Designing a Minibinder for an AsnC/Lrp Ligand Binding Domain

The exposed edge of a beta sheet poses a mixed chemical problem. Its backbone offers hydrogen bonds in a fixed geometry, while the surrounding side chains may be greasy or charged, and a binder must accommodate them all as it displaces water. Here the edge belonged to a bacterial transcription regulator containing an AsnC/Lrp ligand binding domain. All structures and effects on binding described here were computed predictions, not laboratory measurements.

Target sequence: MGKEVGYLDNEETKDLKQIAEVFLLINVVSGKEDSVARKLMRVPEIRKVHIVLGGYDLIAVMEVERGFIKPAADKVAEILKAKVRKIAGISHTETLIPVSSKVK

Starting minibinder, 78 residues: MSFEELLREIERLGEELRRLAERGEALSPEALRLRRRLQRLARELRRRGGRVHSFLLRTYDPDGSRMHPARIKAERAR

Predicted structure:
């Protein structure tokens, strides 16, 4: 079966704007959920913060530019060190970087 | 508090929070106090080997914040 063609993808066949969406799972000192959420919202890369019920207290949604040279994980680590870990009241963070996503 | 009592209390607090939200009182001092207690108990349940299904309670974004009423379910993990 020949195919071919204009179906050839180049580096921009997926118009994803080269942004990686990353999730931070965060535990905080009890009672500090809203204050930490508001401080997290001051971080430019963080687009939303959810207060959740579950094993973690907050989920922050981060958007980082996917560079050609540096993986998203390295950019997230830099943001965590420079901006997130300075926030008083955070006791623990975990980072989820999606391997792939499907959106309707 | 026994494990079963913890399960019931978590679900009871979730129901109360939902009722406050239905009355437009999701950000009242009472609702916030209930939310905080609920979060403490859910953490304790997880420590004892239970599981609360994760639910969004409040979302902050650049436009402000909103509350999410939900039916909360807790159970023994195994």
């Amino acid at each position: 079966m020949g195919k071919e063609v204009g179906y050839l993808d180049n580096e921009e066949t997926k118009d994803l704007k080269q942004i990686a969406e990353v999730f931070l799972l965060i535990n905080v000192v009890s009672g500090k959920e809203d204050s930490v959420a508001r401080k997290l919202m001051r971080v430019p890369e963080i687009r939303k913060v959810h207060i959740v019920l579950g094993g973690y207290d907050l989920i922050a949604v981060m958007e980082v530019e996917r560079g050609f040279i540096k993986p998203a994980a390295d950019k997230v680590a830099e943001i965590l060190k420079a901006k997130v870990r300075k926030i008083a009241g955070i006791s623990h963070t975990e980072t989820l970087i999606p391997v792939s996503s499907k959106v309707k | 508090m026994s494990f079963e009592e913890l399960l019931r209390e978590i679900e009871r607090l979730g129901e109360e929070l939902r009722r406050l939200a239905e009355r437009g009182e999701a950000l009242s001092p009472e609702a916030l106090r209930l939310r905080r207690r609920l979060q403490r108990l859910a953490r304790e349940l997880r420590r004892r080997g239970g599981r609360v299904h994760s639910f969004l309670l409040r979302t902050y974004d650049p436009d402000g914040s909103r509350m999410h009423p939900a039916r909360i379910k807790a159970e023994r993990a195994r």

In the starting model, a binder strand running from F55 to Y60 paired with the target's backbone at V49, I51 and L53. The binder's second helix lay alongside, reaching the target's L53 and its acidic E33, D34 and D57. Each variant was made from, and compared with, the best design so far, called the template.

The first variant combined S54I, L57E and R58F, and computed binding went down sharply. No reliable bound arrangement emerged. In the template, the binder's L57 had rested against the target's I51, V52 and L53, and its R58 had formed a salt bridge with the target's D34. Placing a carboxylate among hydrophobic side chains was a plausible cause, but the changes were not tested separately. The starting design remained the template.

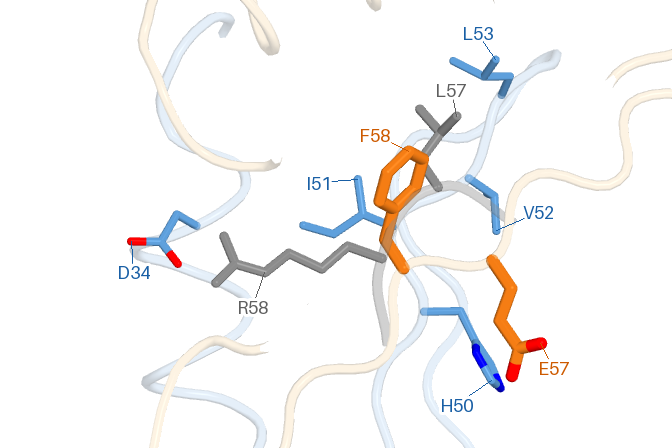
R58F and L57E beside the target's D34 and H50 to L53, with old side chains gray, new ones orange and target residues blue. These views use one predicted model apiece and draw its polar contacts as dashes; the text follows the consensus of the predictions, so the two can differ.

Together, Q39L, F55A and L56V were predicted to improve binding, and this variant became the template. Each new residue kept its predecessor's partner on the target: L39 touched E33, A55 hydrogen-bonded through its backbone to L53, and V56 lay against H50. The binder's L57 even lost contact with the target's I51 and V52. Valine's preference for strands may have helped, but the contacts did not explain the gain.

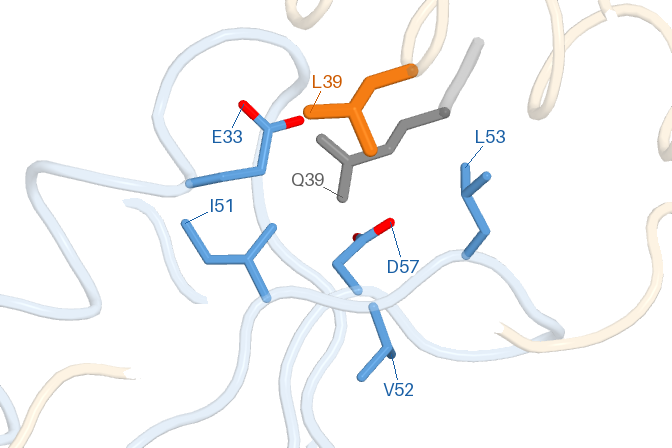
Q39L with the target's E33, I51, V52, L53 and D57.

P62E left computed binding about the same and was not kept. The binder's proline had leaned on the target's M41, whereas glutamate only grazed M41 and R47. The binder's R43 also lost its salt bridge to the target's E33. Evidently the proline contact was dispensable, and a negative charge near an arginine did not guarantee an ion pair.

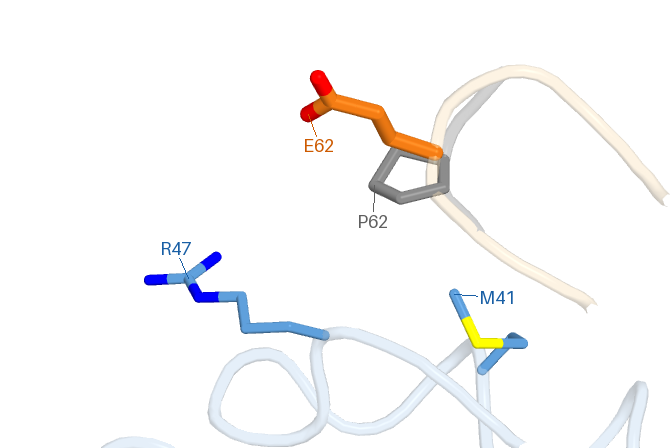
P62E with the target's M41 and R47.

Restoring phenylalanine through A55F had a negative predicted effect, so alanine stayed. Both residues made the same backbone hydrogen bond to the target's L53, and the ring added no contact. This reversal isolated one of the three earlier changes and suggested that a small side chain fitted better here, although the contacts did not reveal why.

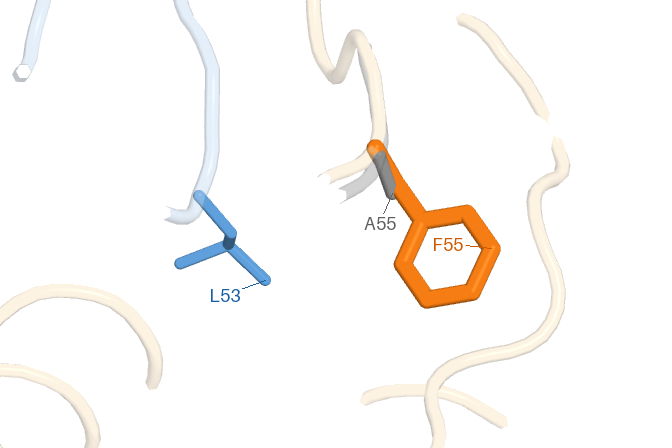
A55F with the target's L53.

With R43K, computed binding went up, and the lysine was carried forward. Like arginine, it formed salt bridges with the target's E33 and D57, hydrogen-bonded to the backbone of V28 and touched S30. The difference lay nearby, where the binder's R46 gained a salt bridge to the target's D57. Lysine's more compact charged group may have left room for both residues to reach that carboxylate.

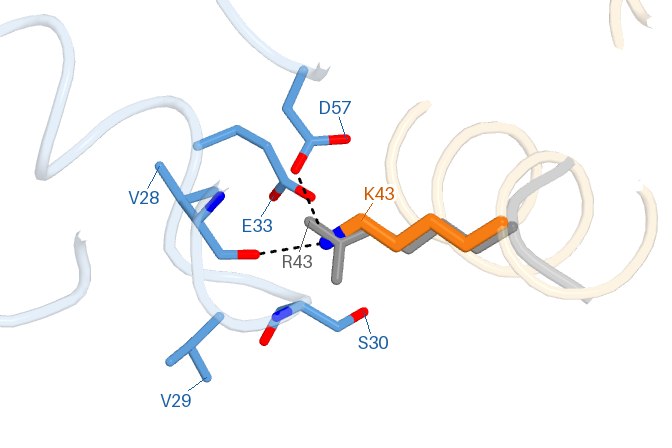
R43K with the target's V28, V29, S30, E33 and D57.

R58Y was predicted to improve binding and entered the template. Tyrosine gave up arginine's salt bridge to the target's D34 but kept both the backbone pairing and the side-chain contact with I51. The binder's L32, R36 and D61 made new contacts with the target's D34, G31 and K48, respectively, while its R46 lost the bridge to D57. An aromatic ring may have covered the hydrophobic I51 better, and the binder's R35 was already available to pair with the target's D34.

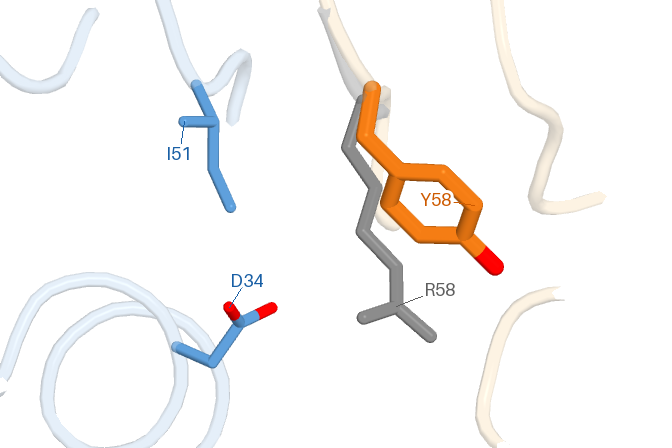
R58Y with the target's D34 and I51.

The predicted effect of Y60L was strongly negative, and the change was discarded. The binder's tyrosine had lain across the target's A37, M41 and I51, while also touching and hydrogen-bonding to D34 and R38. Leucine retained the hydrophobic contacts and the backbone bond to the target's V49, but no longer engaged D34 or R38. This part of the site appeared to need both the reach of the ring and its polar tip.

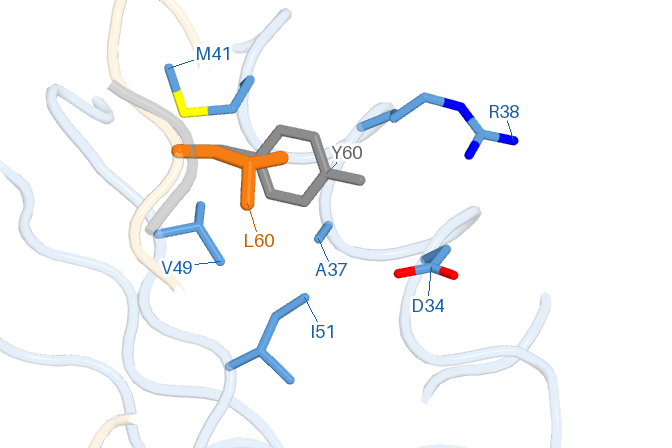
Y60L with the target's D34, A37, R38, M41, V49 and I51.

Computed binding went up when F3E and S54E were introduced together, giving a new template. Position 3, in the binder's first helix, had no persistent contact with the target before or after. Serine 54 had brushed the target's L53, and glutamate brushed L53 and G54, while the binder's R46 lost a contact with G54. These contacts offered no explanation. An effect on the binder's own fold or surface charge was possible, and neither change could be credited alone.

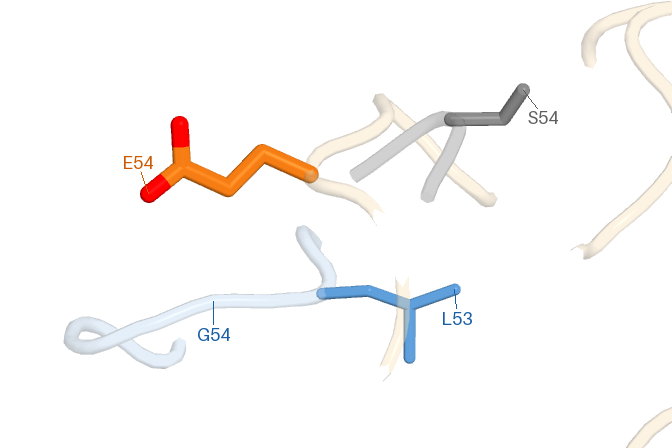
S54E near the target's L53 and G54, with the old binder laid onto the new pose.

R35Y was predicted to impair binding severely, so arginine was retained. Tyrosine replaced the salt bridge to the target's D34 with a hydrogen bond and added contact with I51, while the binder's Y60 lost its hydrogen bond to the target's R38. The outcome contrasted with the same substitution at position 58. A likely reason was that the earlier change had spared one salt bridge to the target's D34, whereas this one removed it.

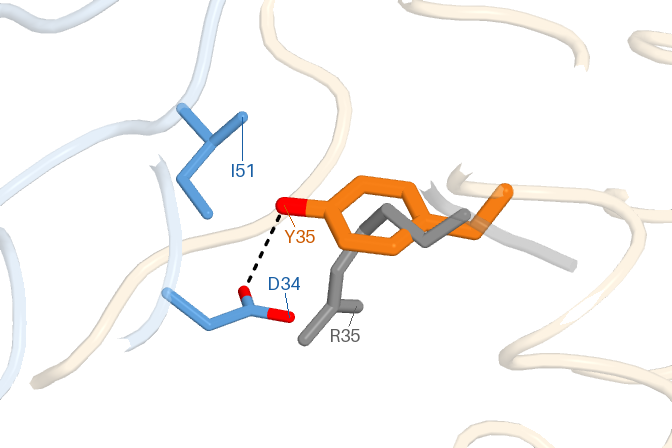
R35Y with the target's D34 and I51.

A variant carrying H53P, P62E and E75P showed a large drop in computed binding and was set aside. This time the binder's E62 formed a salt bridge with the target's R47, in place of proline's contact with M41. The binder's P53 stayed at the fringe, and position 75 made no lasting contact in either form. However, the binder's Y60 lost its hydrogen bond to the target's R38 and its close fit against D34. The new ion pair was evidently not enough to offset the cost of this combination.

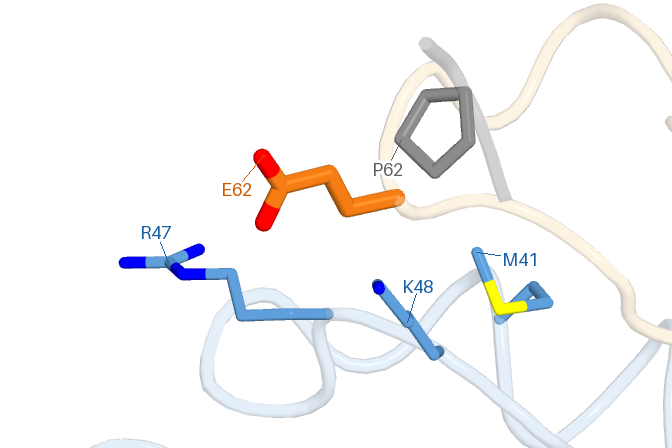
P62E with the target's M41, R47 and K48.

Combining P62E, R66E and E75P also had a strongly negative predicted effect, leaving the template unchanged. The binder's E62 only skimmed the target's M41 and R47, and positions 66 and 75 stayed clear of the target. The binder's R46 regained its bridge to the target's D57, but Y60 again drew away from D34. Since P62E alone had been neutral in an earlier template, suspicion fell on the other changes, perhaps acting through the shape of the binder's loop.

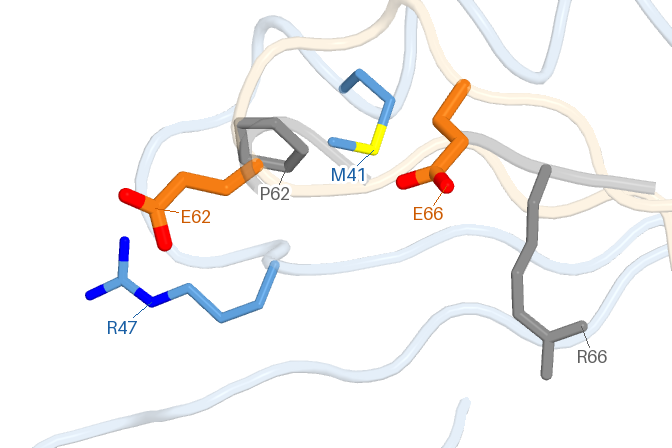
P62E and R66E, shown with the target's M41 and R47.

L38A, H53P and E75P together were predicted to impair binding greatly, and none was kept. The complex could not be modelled reliably, although these binder positions had made little or no contact with the target in the template. Shortening L38 could have loosened the binder's own packing, and proline restricts the backbone and removes an amide hydrogen. E75P was common to this variant and the previous two, which made it suspect without proving it responsible.

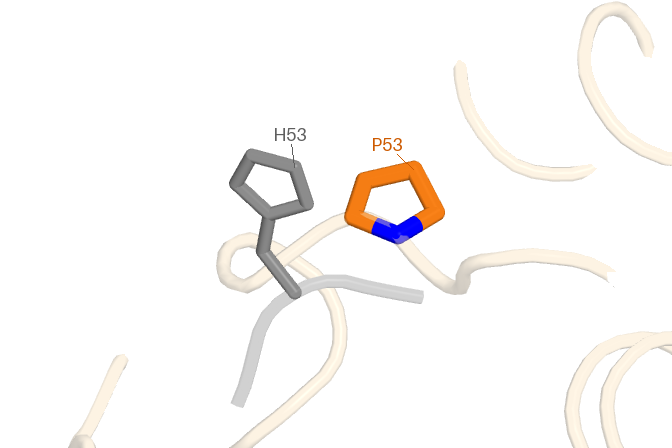
H53P in the variant laid onto the earlier design's pose, with no target residue close enough to be drawn.

For H53P, P62E and A74I, the predicted effect was positive, and all three joined the template. The binder's E62 traded proline's contact with the target's M41 for contact with R47, including a backbone hydrogen bond that appeared to extend the strand pairing. P53 remained peripheral, and I74, unlike alanine, just reached the target's L53. The binder's L38 also met L53, and its K43 regained V28 and S30, though its Y60 lost some packing. This variant differed from the H53P, P62E and E75P combination only at positions 74 and 75, so introducing I74, preserving E75, or both accounted for the contrast.

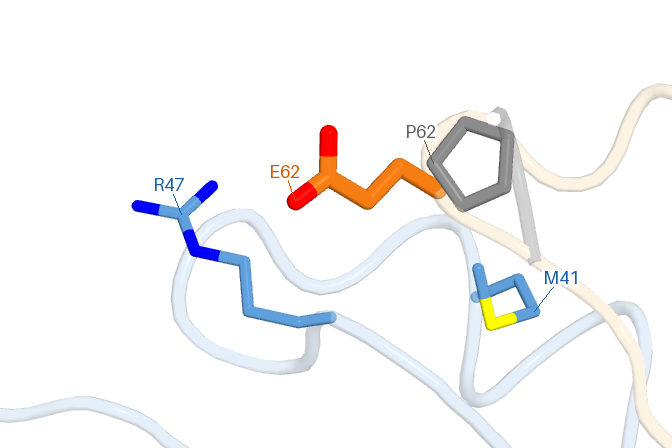
P62E alongside the target's M41 and R47.

T59V made no appreciable difference to computed binding, and threonine stayed. Valine, which has nearly the same shape, kept the contacts with the target's K48 and H50 but could not form threonine's hydrogen bond to H50. That bond apparently contributed little, or valine made up for it in other ways.

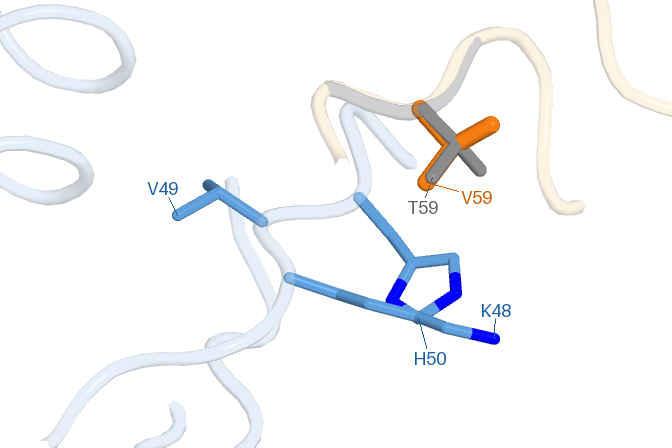
T59V with the target's K48, V49 and H50.

The predicted effect of V56S was likewise neutral, and it was not adopted. The binder's valine had rested on the target's H50 and V52, whereas serine made only glancing contact with I51 and V52. The binder's T59 also slipped away from the target's K48. Side-chain packing at position 56 therefore seemed to matter little.

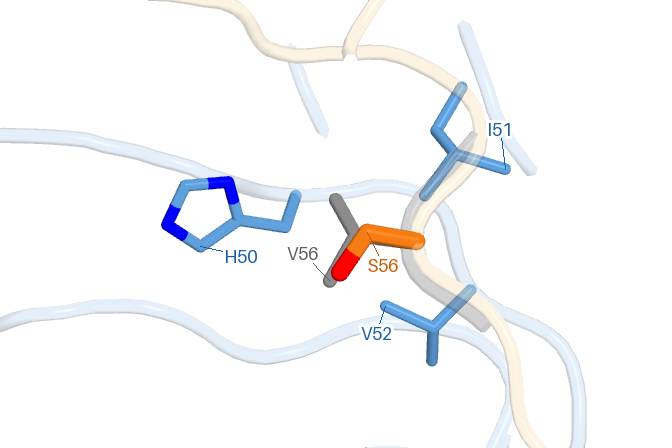
V56S with the target's H50, I51 and V52.

After V52E, computed binding was essentially unchanged, and the template stood. Glutamate kept valine's contact with the target's G54 and added a hydrogen bond to the backbone of G55. Meanwhile, the binder's R46 lost its hydrogen bonds to the backbone of the target's G54 and Y56, and its contact with Y56. The gain and the losses along this target loop may have cancelled.

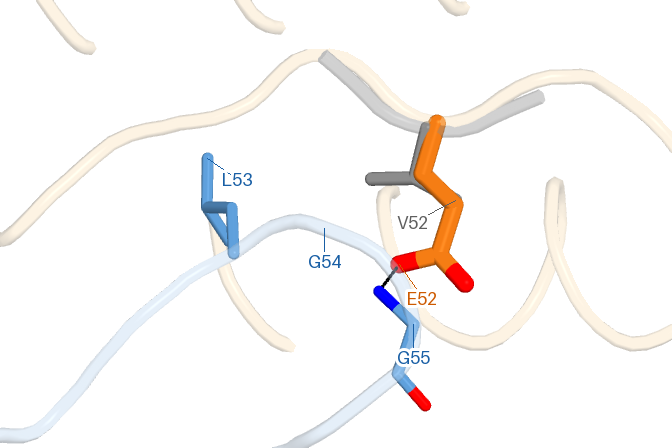
V52E with the target's L53, G54 and G55.

The best design overall carried F3E, Q39L, R43K, H53P, S54E, F55A, L56V, R58Y, P62E and A74I. Its predicted binding was far better than that of the starting design, and its interface was modelled with confidence.

Final sequence: MSEEELLREIERLGEELRRLAERGEALSPEALRLRRRLLRLAKELRRRGGRVPEAVLYTYDEDGSRMHPARIKIERAR

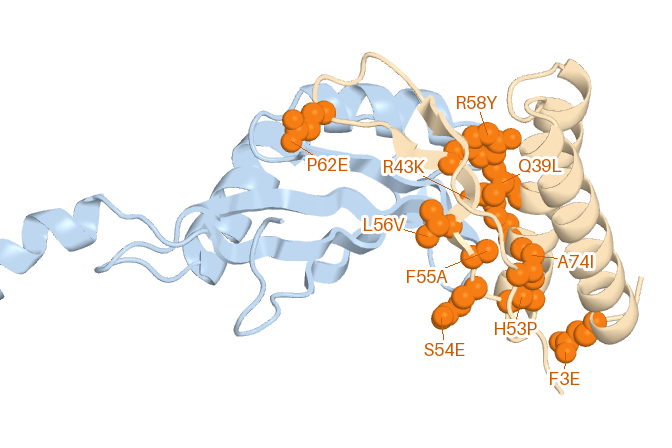
The whole final complex, with the target pale blue, the binder pale orange and side chains that differ from the start shown as orange spheres.

For this target, the predictions favored a binder strand paired along the target's V49, I51 and L53, reaching R47 in the best design. On that strand, they preferred alanine to phenylalanine at position 55, tyrosine to arginine at 58, and tyrosine at 60, where it could combine hydrophobic packing with hydrogen bonding. Leucines at binder positions 38, 39 and 57 covered the target's I51 and L53, though none was tested alone. Binder positions 52, 56 and 59 tolerated the substitutions tried.

On the binder's helix, the predictions favored positive charges facing the target's acidic residues: arginine at 35 for D34, and lysine at 43 for E33 and D57, with the unchanged R46 also reaching D57 and the adjoining loop. They argued most clearly against replacing the binder's R35 with a neutral residue or its Y60 with a shorter, nonpolar one. Glutamate at 57 and proline at 75 also looked best avoided, although the evidence against them came only from combined changes.